# Nanobody design against a YwqK family antitoxin

The target was a YwqK family toxin-antitoxin system antitoxin from Flavobacteriaceae.

Target sequence: YFNGLEEGTTKKWYANKQLAEKRLYVDGKKEGIHKGWWENGNKKFEFAVSNDEYTNEFKEWNSNGLLVKHFHYKNGQENGSQKLFYENGKVKANYVIINGKRYGLLGTKNCKNVSDSIFNSK

Starting nanobody, numbered sequentially: QVQLQESGGGLVQPGGSLRLSCIASGRTSDILFMGWFRQVPGKERTFVSGIMSIEGSTYYVNSVKGRFTISRDRAKNTVYLQMNSLKPEDTAVYYCAALLKGSVDLYWGQGTQVTVSS

Predicted structure:
């Protein structure tokens, strides 16, 4: 690293030689697409960063290859579609952020969450 | 992408009604949210009303609650804004907006002028 700052692409490995992480730094700040894998080689995370701030897509998977988080960011803040899933693949959260405001439902698609949307129609 | 076309604007007296329409075309199956924003000259666009595509929940800014109703026709990919009891302060250019899957920015129509004056 130059000038005591992290610079360029860094990689980390599991003991079994599986690539664990691949990250990019510019002037000591996170930049570009950062990726991680589980020891079995399945994807663990993938996200875009600019100047240490999340931007665009942020994804996480469990070790069985199931997507568990799919967020979007603009200038380090949540913006756009935000989804979370339980380990069994059921929806945990499904909302959108537009200009700092949340629209949609948190939690599963049970009757309680649907009823909350009816009360938002005032 | 998606293309949005507004219609239904015009001149109306205070207390009158208008119905705005917004027809979407293109990647309409990817739409997560559609809604209406309005803009007075010299100011930023502000939220008026919106509807979530999947569960159909509706949202309104406080100043229009009870007067405006958002609705949709899924078969026509169209969102409507029924505006009742219109006031001079509702005068603005009204924009249709949509948020698509995978996008962080809204897609916008060209706008339709609504003028409320005696």
């Amino acid at each position: 690293y130059f000038n005591g700052l992290e610079e360029g692409t860094t990689k980390k490995w599991y003991a079994n030689k599986q690539l664990a992480e691949k990250r990019l730094y510019v002037d000591g700040k996170k930049e570009g697409i950062h990726k991680g894998w589980w020891e079995n080689g399945n994807k663990k995370f993938e996200f875009a960063v600019s100047n240490d701030e999340y931007t665009n897509e942020f994804k996480e998977w469990n070790s069985n290859g199931l997507l568990v988080k799919h967020f979007h960011y603009k200038n380090g803040q949540e913006n756009g579609s935000q989804k979370l899933f339980y380990e069994n693949g059921k929806v945990k959260a499904n909302y959108v952020i537009i200009n700092g405001k949340r629209y949609g439902l948190l939690g599963t698609k049970n009757c309680k969450n649907v009823s909350d949307s009816i009360f938002n129609s005032k | 992408q998606v293309q949005l076309q507004e219609s239904g604007g015009g001149l109306v007296q205070p207390g009158g009604s208008l119905r705005l329409s917004c027809i979407a075309s293109g990647r309409t199956s990817d739409i997560l949210f559609m809604g209406w924003f309005r803009q007075v000259p010299g100011k930023e666009r502000t939220f008026v009303s919106g509807i979530m595509s999947i569960e159909g929940s509706t949202y309104y800014v406080n100043s229009v609650k009870g007067r405006f109703t958002i609705s949709r026709d899924r078969a026509k990919n169209t969102v409507y804004l029924q505006m009742n009891s219109l006031k001079p302060e509702d005068t603005a250019v009204y924009y249709c907006a949509a948020l698509l899957k995978g996008s962080v920015d809204l897609y916008w129509g060209q706008g339709t002028q609504v003028t409320v004056s005696s």

All structures and effects on binding described here are a model's predictions, and none was measured.

## Step 1: Y59F + L106I

In the nanobody, Y59 (CDR2) lay against target Y103 and hydrogen-bonded to the backbone of target G104, while L106 (CDR3) contacted target I98. The variant ranked lower and was dropped. It could not be placed reliably on the target, possibly because phenylalanine lacks the hydrogen-bonding hydroxyl, though L106I may have contributed.

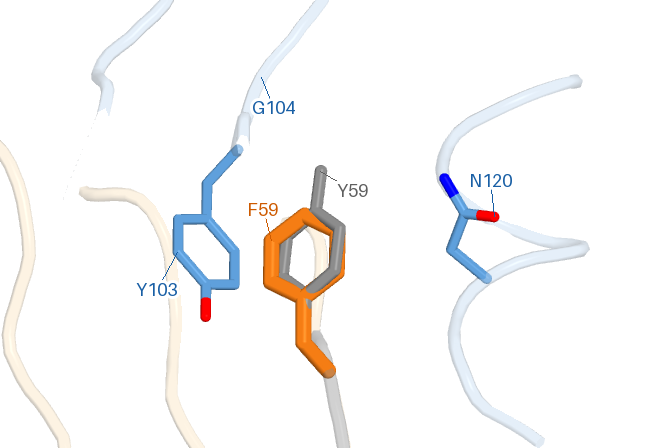
Y59F on the parent's pose near target Y103 and G104, with the old side chain gray, the new one orange and target residues blue. Dashes in these pictures mark polar contacts in a single prediction; the description keeps to bonds found in a majority of the models.

## Step 2: S57R + L106I

S57 in CDR2 had no stable contact, and L106 rested on target I98. These replacements were predicted to be damaging, and the starting sequence remained the parent. Again no dependable pose emerged. The shared L106I was a suspect, but was never tested alone.

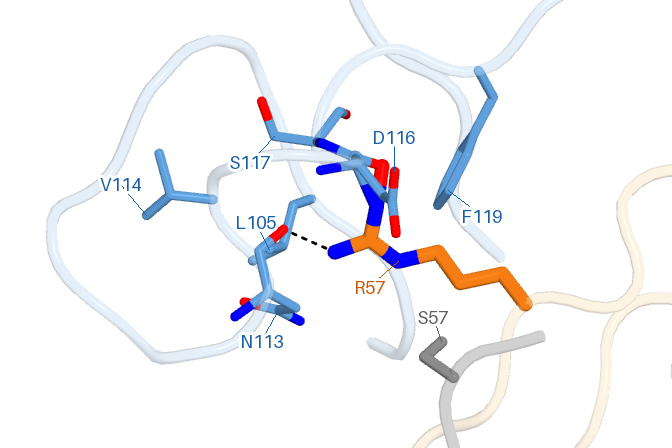
S57R near target N113, V114 and D116.

## Step 3: K101Q + G102N

In CDR3, K101 made no lasting contact and G102 only grazed target H72. This pair ranked far higher and became the parent sequence.

In a shifted pose, both new side chains hydrogen-bonded to target K83. N102 also lay against and hydrogen-bonded to target H70, and its backbone bonded to target H72 and S81. The backbones of binder S103 and V104 gained bonds to target S81 and N79, respectively. Neutral amides probably suited K83 better than a like-charged lysine and a glycine with no side chain.

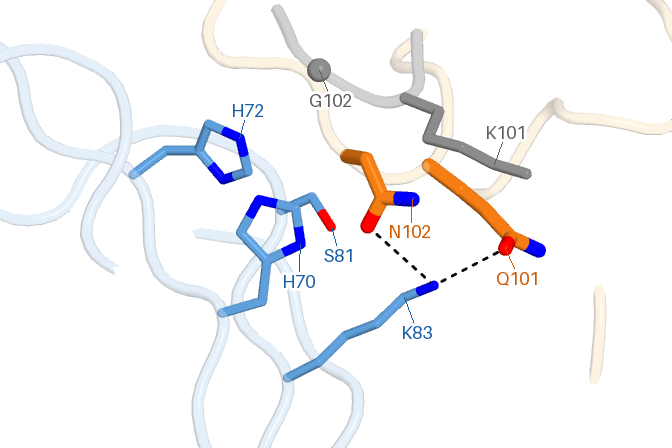
K101Q and G102N with target H70, H72, S81 and K83.

## Step 4: F33L + M52F

F33 in CDR1 sat against target V96, I98 and Y103, and M52 in CDR2 against target Y103 and G104. The result ranked far lower and was discarded. No reliable pose was found, perhaps because this arrangement depended on the shapes of the original side chains.

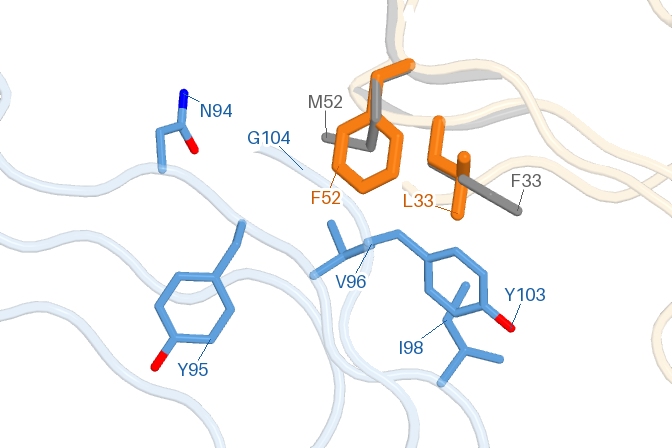
F33L and M52F on the parent's pose, near target V96, I98 and Y103.

## Step 5: L100Y + V104Q

In CDR3, L100 brushed target S81, while V104 contacted target H72 and N79 and bonded to N79 through its backbone. The replacements were predicted to be advantageous and entered the parent sequence.

Y100 still only brushed S81. Q104 kept the packing and hydrogen-bonded to target N56, N79 and the Y73 backbone, suggesting that a long amide suited this polar site. The pose also moved: binder A24, T28 and I31 engaged the target's C-terminal loop at S117 and F119, while binder F33 left target V96 and Y103, and M52 also left Y103.

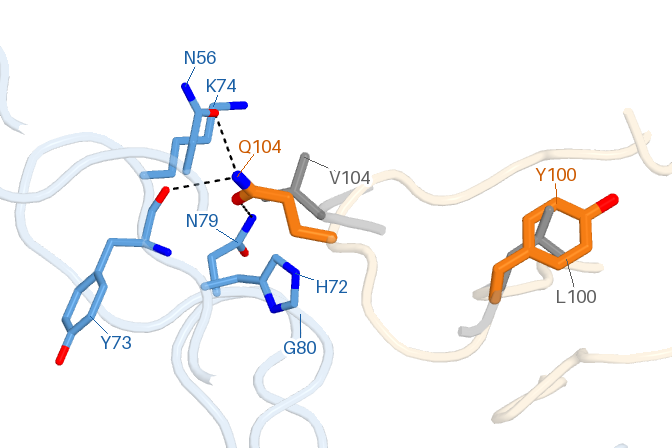
L100Y and V104Q, with the old binder laid onto the new pose, near target N56, H72, Y73 and N79.

## Step 6: L32H + Q104Y

L32 in CDR1 contacted target S81 and V96, and Q104 held its hydrogen bonds around target N79. The variant ranked far lower, had no trustworthy pose and was dropped. Tyrosine may have been too bulky for the glutamine's site, or histidine too polar beside V96.

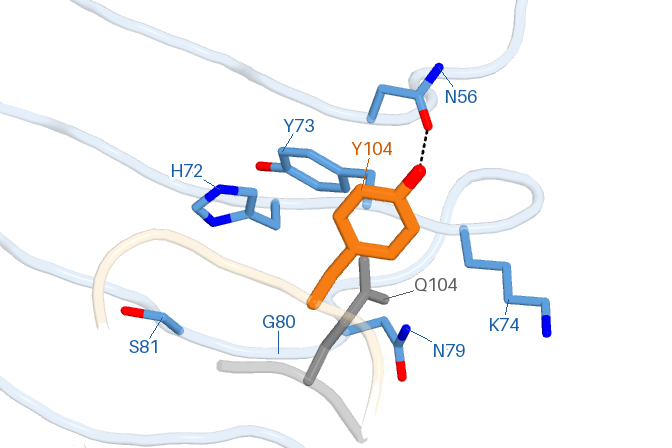
Q104Y near target N56, H72, Y73 and N79.

## Step 7: F33L + M52F

The pair from step 4 was applied to the current parent, in which F33 touched target I98 and M52 touched target V96. This time it was predicted to be tolerated, ranking about level, and the parent stayed unchanged.

L33 made only light contacts, F52 lay against target N94, V96 and G104, and binder I54 reached target L105. The shift in step 5 had probably made the original side chains less important.

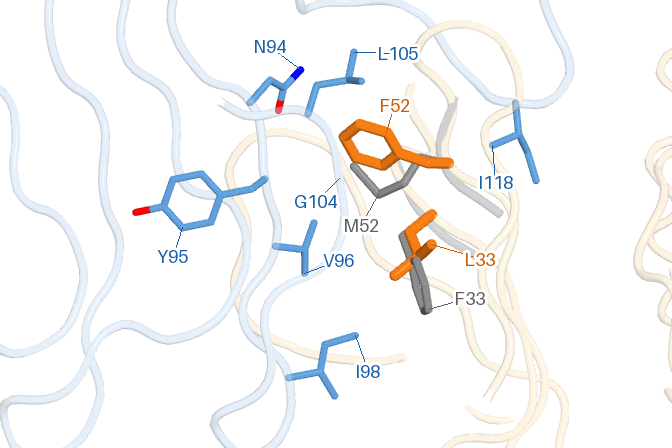
F33L and M52F with target N94, V96, I98 and G104.

## Step 8: I31H + S103R

I31 in CDR1 lay against target I118 and F119, with backbone bonds to target S117 and I118. S103 in CDR3 paired its backbone with that of target S81. The variant ranked lower and was not kept.

R103 preserved the backbone bond, but H31 lost steady contact. As the pose shifted, binder A24, T28 and M34 also lost contacts with the C-terminal loop. Histidine probably fitted this hydrophobic spot poorly.

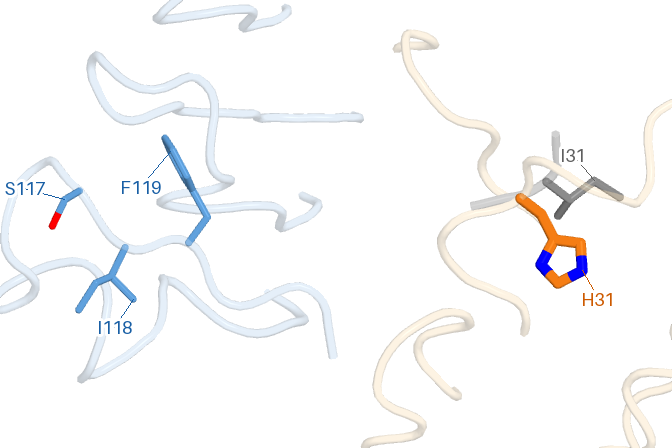
I31H beside target S117, I118 and F119.

## Step 9: F33L + L106F

Both F33 and L106 rested on target I98. Replacing them was predicted to be advantageous, and the variant became the parent sequence.

F106 kept the I98 contact, while L33 only skimmed target V96 and I98. Binder F47 gained contact with I98 and binder I54 with target N94, although binder R74 left target F119. Moving the aromatic ring may have improved the fit around I98, but neither replacement was isolated.

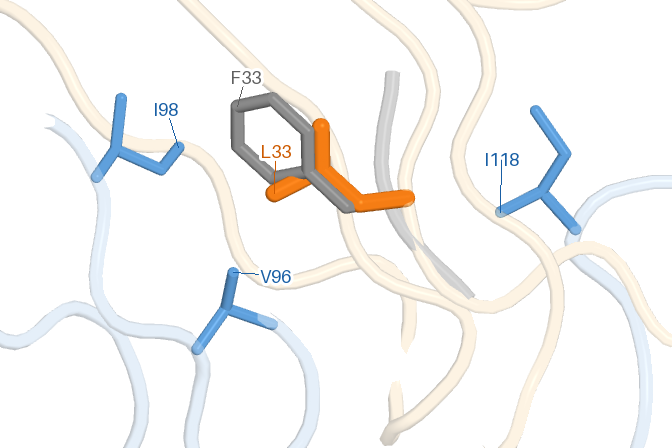
F33L near target V96, I98 and I118.

## Step 10: S29L + L32I

In CDR1, S29 lightly touched target S117, S121 and K122, and L32 contacted target S81 and V96. This variant ranked lower and was set aside.

L29 remained peripheral, and I32 kept V96 but lost S81. Binder T28 and I31 lost their backbone bonds to target S117, and I31 left target F119. A subtly reshaped CDR1 may have cost more than binder R74 gained at target F119 and N120.

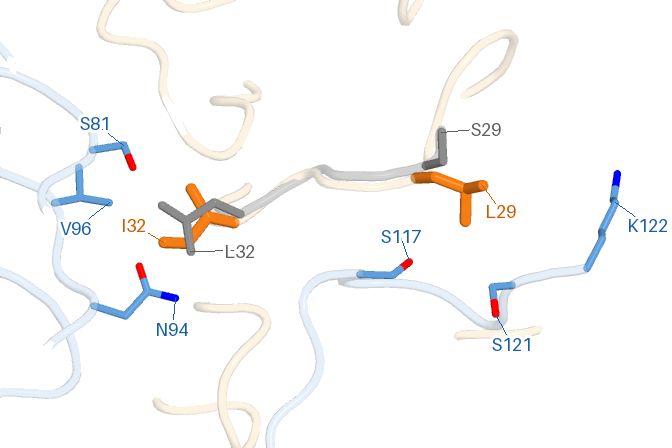
S29L and L32I with target S81, V96, S117 and S121.

## Step 11: G26Y + N102M

G26 in CDR1 had no stable contact, whereas N102 engaged target H70, H72, S81 and K83. The pair was predicted to be strongly damaging and was rejected. No dependable pose remained. Methionine could not reproduce the amide's bond to K83, and losing the glycine may also have strained CDR1.

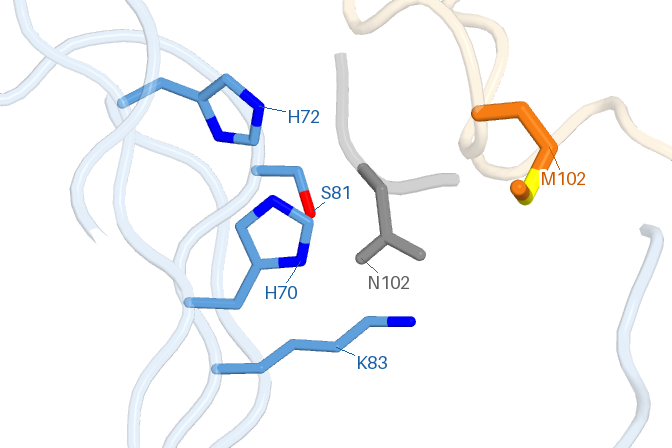
N102M on the parent's pose, near target H70, H72, S81 and K83.

## Step 12: I31L + I51T

I31 held target S117, I118 and F119, while I51 in CDR2 grazed I118. The variant ranked lower, leaving the parent unchanged.

Neither new residue made steady contact, and the shifted pose lost the same A24, T28 and M34 contacts as in step 8. Since leucine is also hydrophobic, isoleucine's shape may have mattered at binder position 31, though I51T could share the blame.

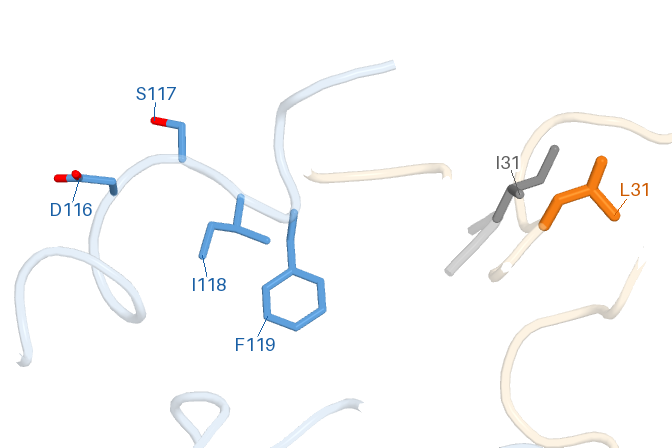
I31L beside target S117, I118 and F119.

## Step 13: I51W + F106W

I51 was at the edge of target I118, and F106 lay against target I98. The tryptophans were predicted to be tolerated, with about the same rank, and were not carried forward.

W51 contacted I118 more fully and W106 retained I98. Binder M52 reached target N94 and Y95, and binder S53 paired its backbone with target S115. The contacts did not explain the lack of improvement.

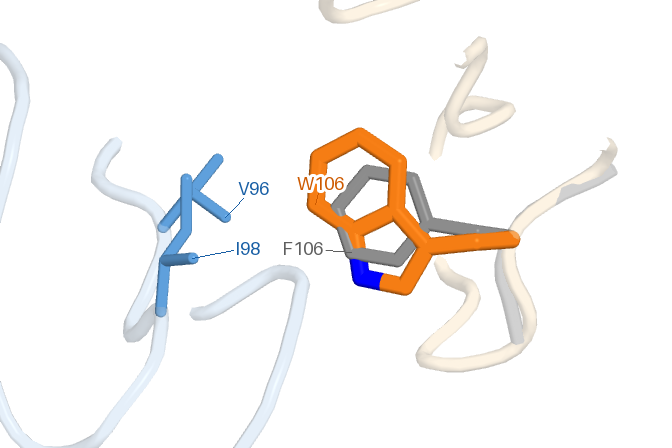
F106W with target V96 and I98.

## Step 14: I54N + Q104L

I54 in CDR2 contacted target N94, and Q104 bonded to target N56, N79 and the Y73 backbone. The variant ranked far lower and was discarded. It could not be placed reliably, plausibly because leucine forms no side-chain hydrogen bonds, although I54N also removed a hydrophobic side chain.

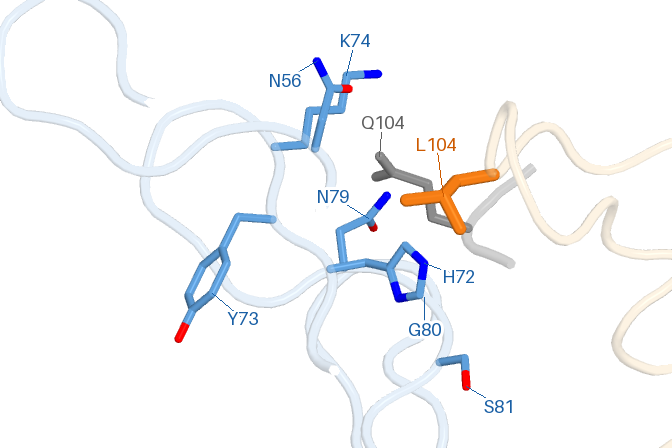
Q104L near target N56, H72, Y73 and N79.

## Step 15: I31W + Q104T

I31 gripped the target's C-terminal loop, and Q104 occupied the polar site around target N79. A large fall in rank followed, so the parent was retained.

W31 had no steady contact, and the shifted pose lost contacts from binder A24, T28 and L32. T104 still engaged target H72 and N79, but not N56 or Y73. Tryptophan was probably too large and threonine too short.

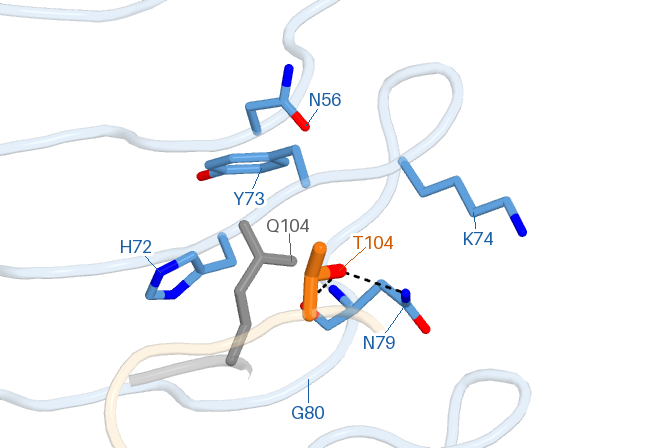
Q104T with target N56, H72, Y73 and N79.

## Step 16: G26K + S53D

G26 had no lasting contact. S53 in CDR2 bonded to the backbone of target S115 and lay against target S117 and I118. These replacements were predicted to be severely damaging and were dropped.

Neither new residue held a contact, and binder A24, T28 and I31 lost contacts with the C-terminal loop as the pose moved. Aspartate may have been repelled by target D116, though the glycine was again lost too.

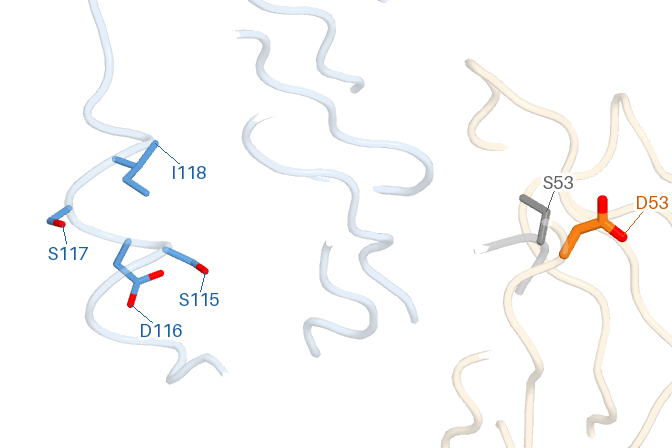
S53D near target S115, D116, S117 and I118.

## Step 17: E55G + Q104N

E55 in CDR2 touched target N113, and Q104 reached target N56, H72, Y73 and N79. The variant ranked lower and was not adopted.

G55 made no stable contact. N104 retained packing with H72 and a backbone bond to N79 but no side-chain hydrogen bonds, suggesting that the shorter amide could not reach. Elsewhere, binder D30 and L33 gained contacts, while binder Y59 lost its packing against target G104.

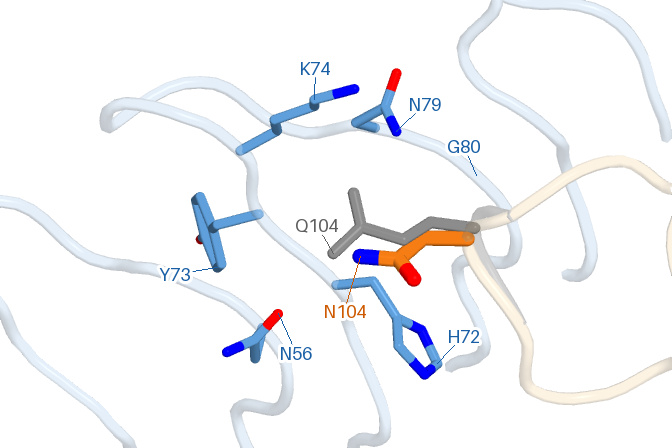
Q104N with target N56, H72, Y73 and N79.

## Final design

The best design came from step 9 and carried F33L + L100Y + K101Q + G102N + V104Q + L106F. It ranked far higher than the start, with moderate confidence in its predicted interface.

Final sequence: QVQLQESGGGLVQPGGSLRLSCIASGRTSDILLMGWFRQVPGKERTFVSGIMSIEGSTYYVNSVKGRFTISRDRAKNTVYLQMNSLKPEDTAVYYCAALYQNSQDFYWGQGTQVTVSS

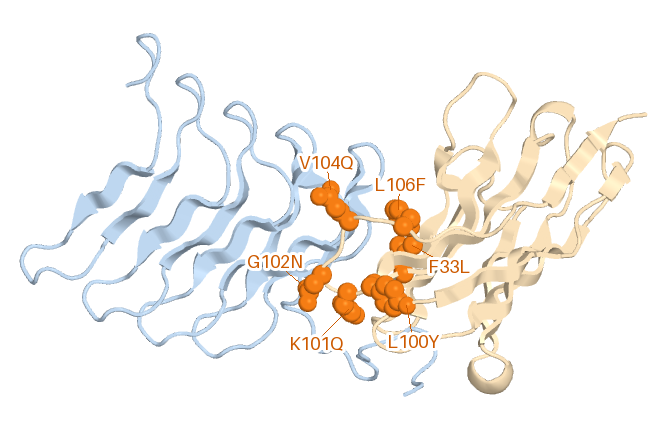
The final complex, with the target pale blue, the binder pale orange and side chains that differ from the start as orange spheres.

## What the predictions favor

Replacements were always paired, so preferences at single positions are inferences. In CDR3, the predictions favor neutral amides: Q101 and N102 toward target K83 and H70, and Q104, long enough to reach target N56, N79 and the Y73 backbone. Binder position 103 contributes a backbone bond to target S81.

Target V96, I98 and Y103 favor hydrophobic partners, supplied by binder L32, F37, F47, M52, Y59, L99 and an aromatic residue at 106. The target's C-terminal loop, around S117 to F119, favors isoleucine at binder position 31 and a small, neutral serine at 53, supported by binder A24, T28 and M34.

The predictions argue against shorter, aliphatic or aromatic substitutes for binder Q104, against methionine at 102 or aspartate at 53, and against replacing binder G26, I31 or L32. Extra bulk at binder positions 51 and 106 brought no predicted gain.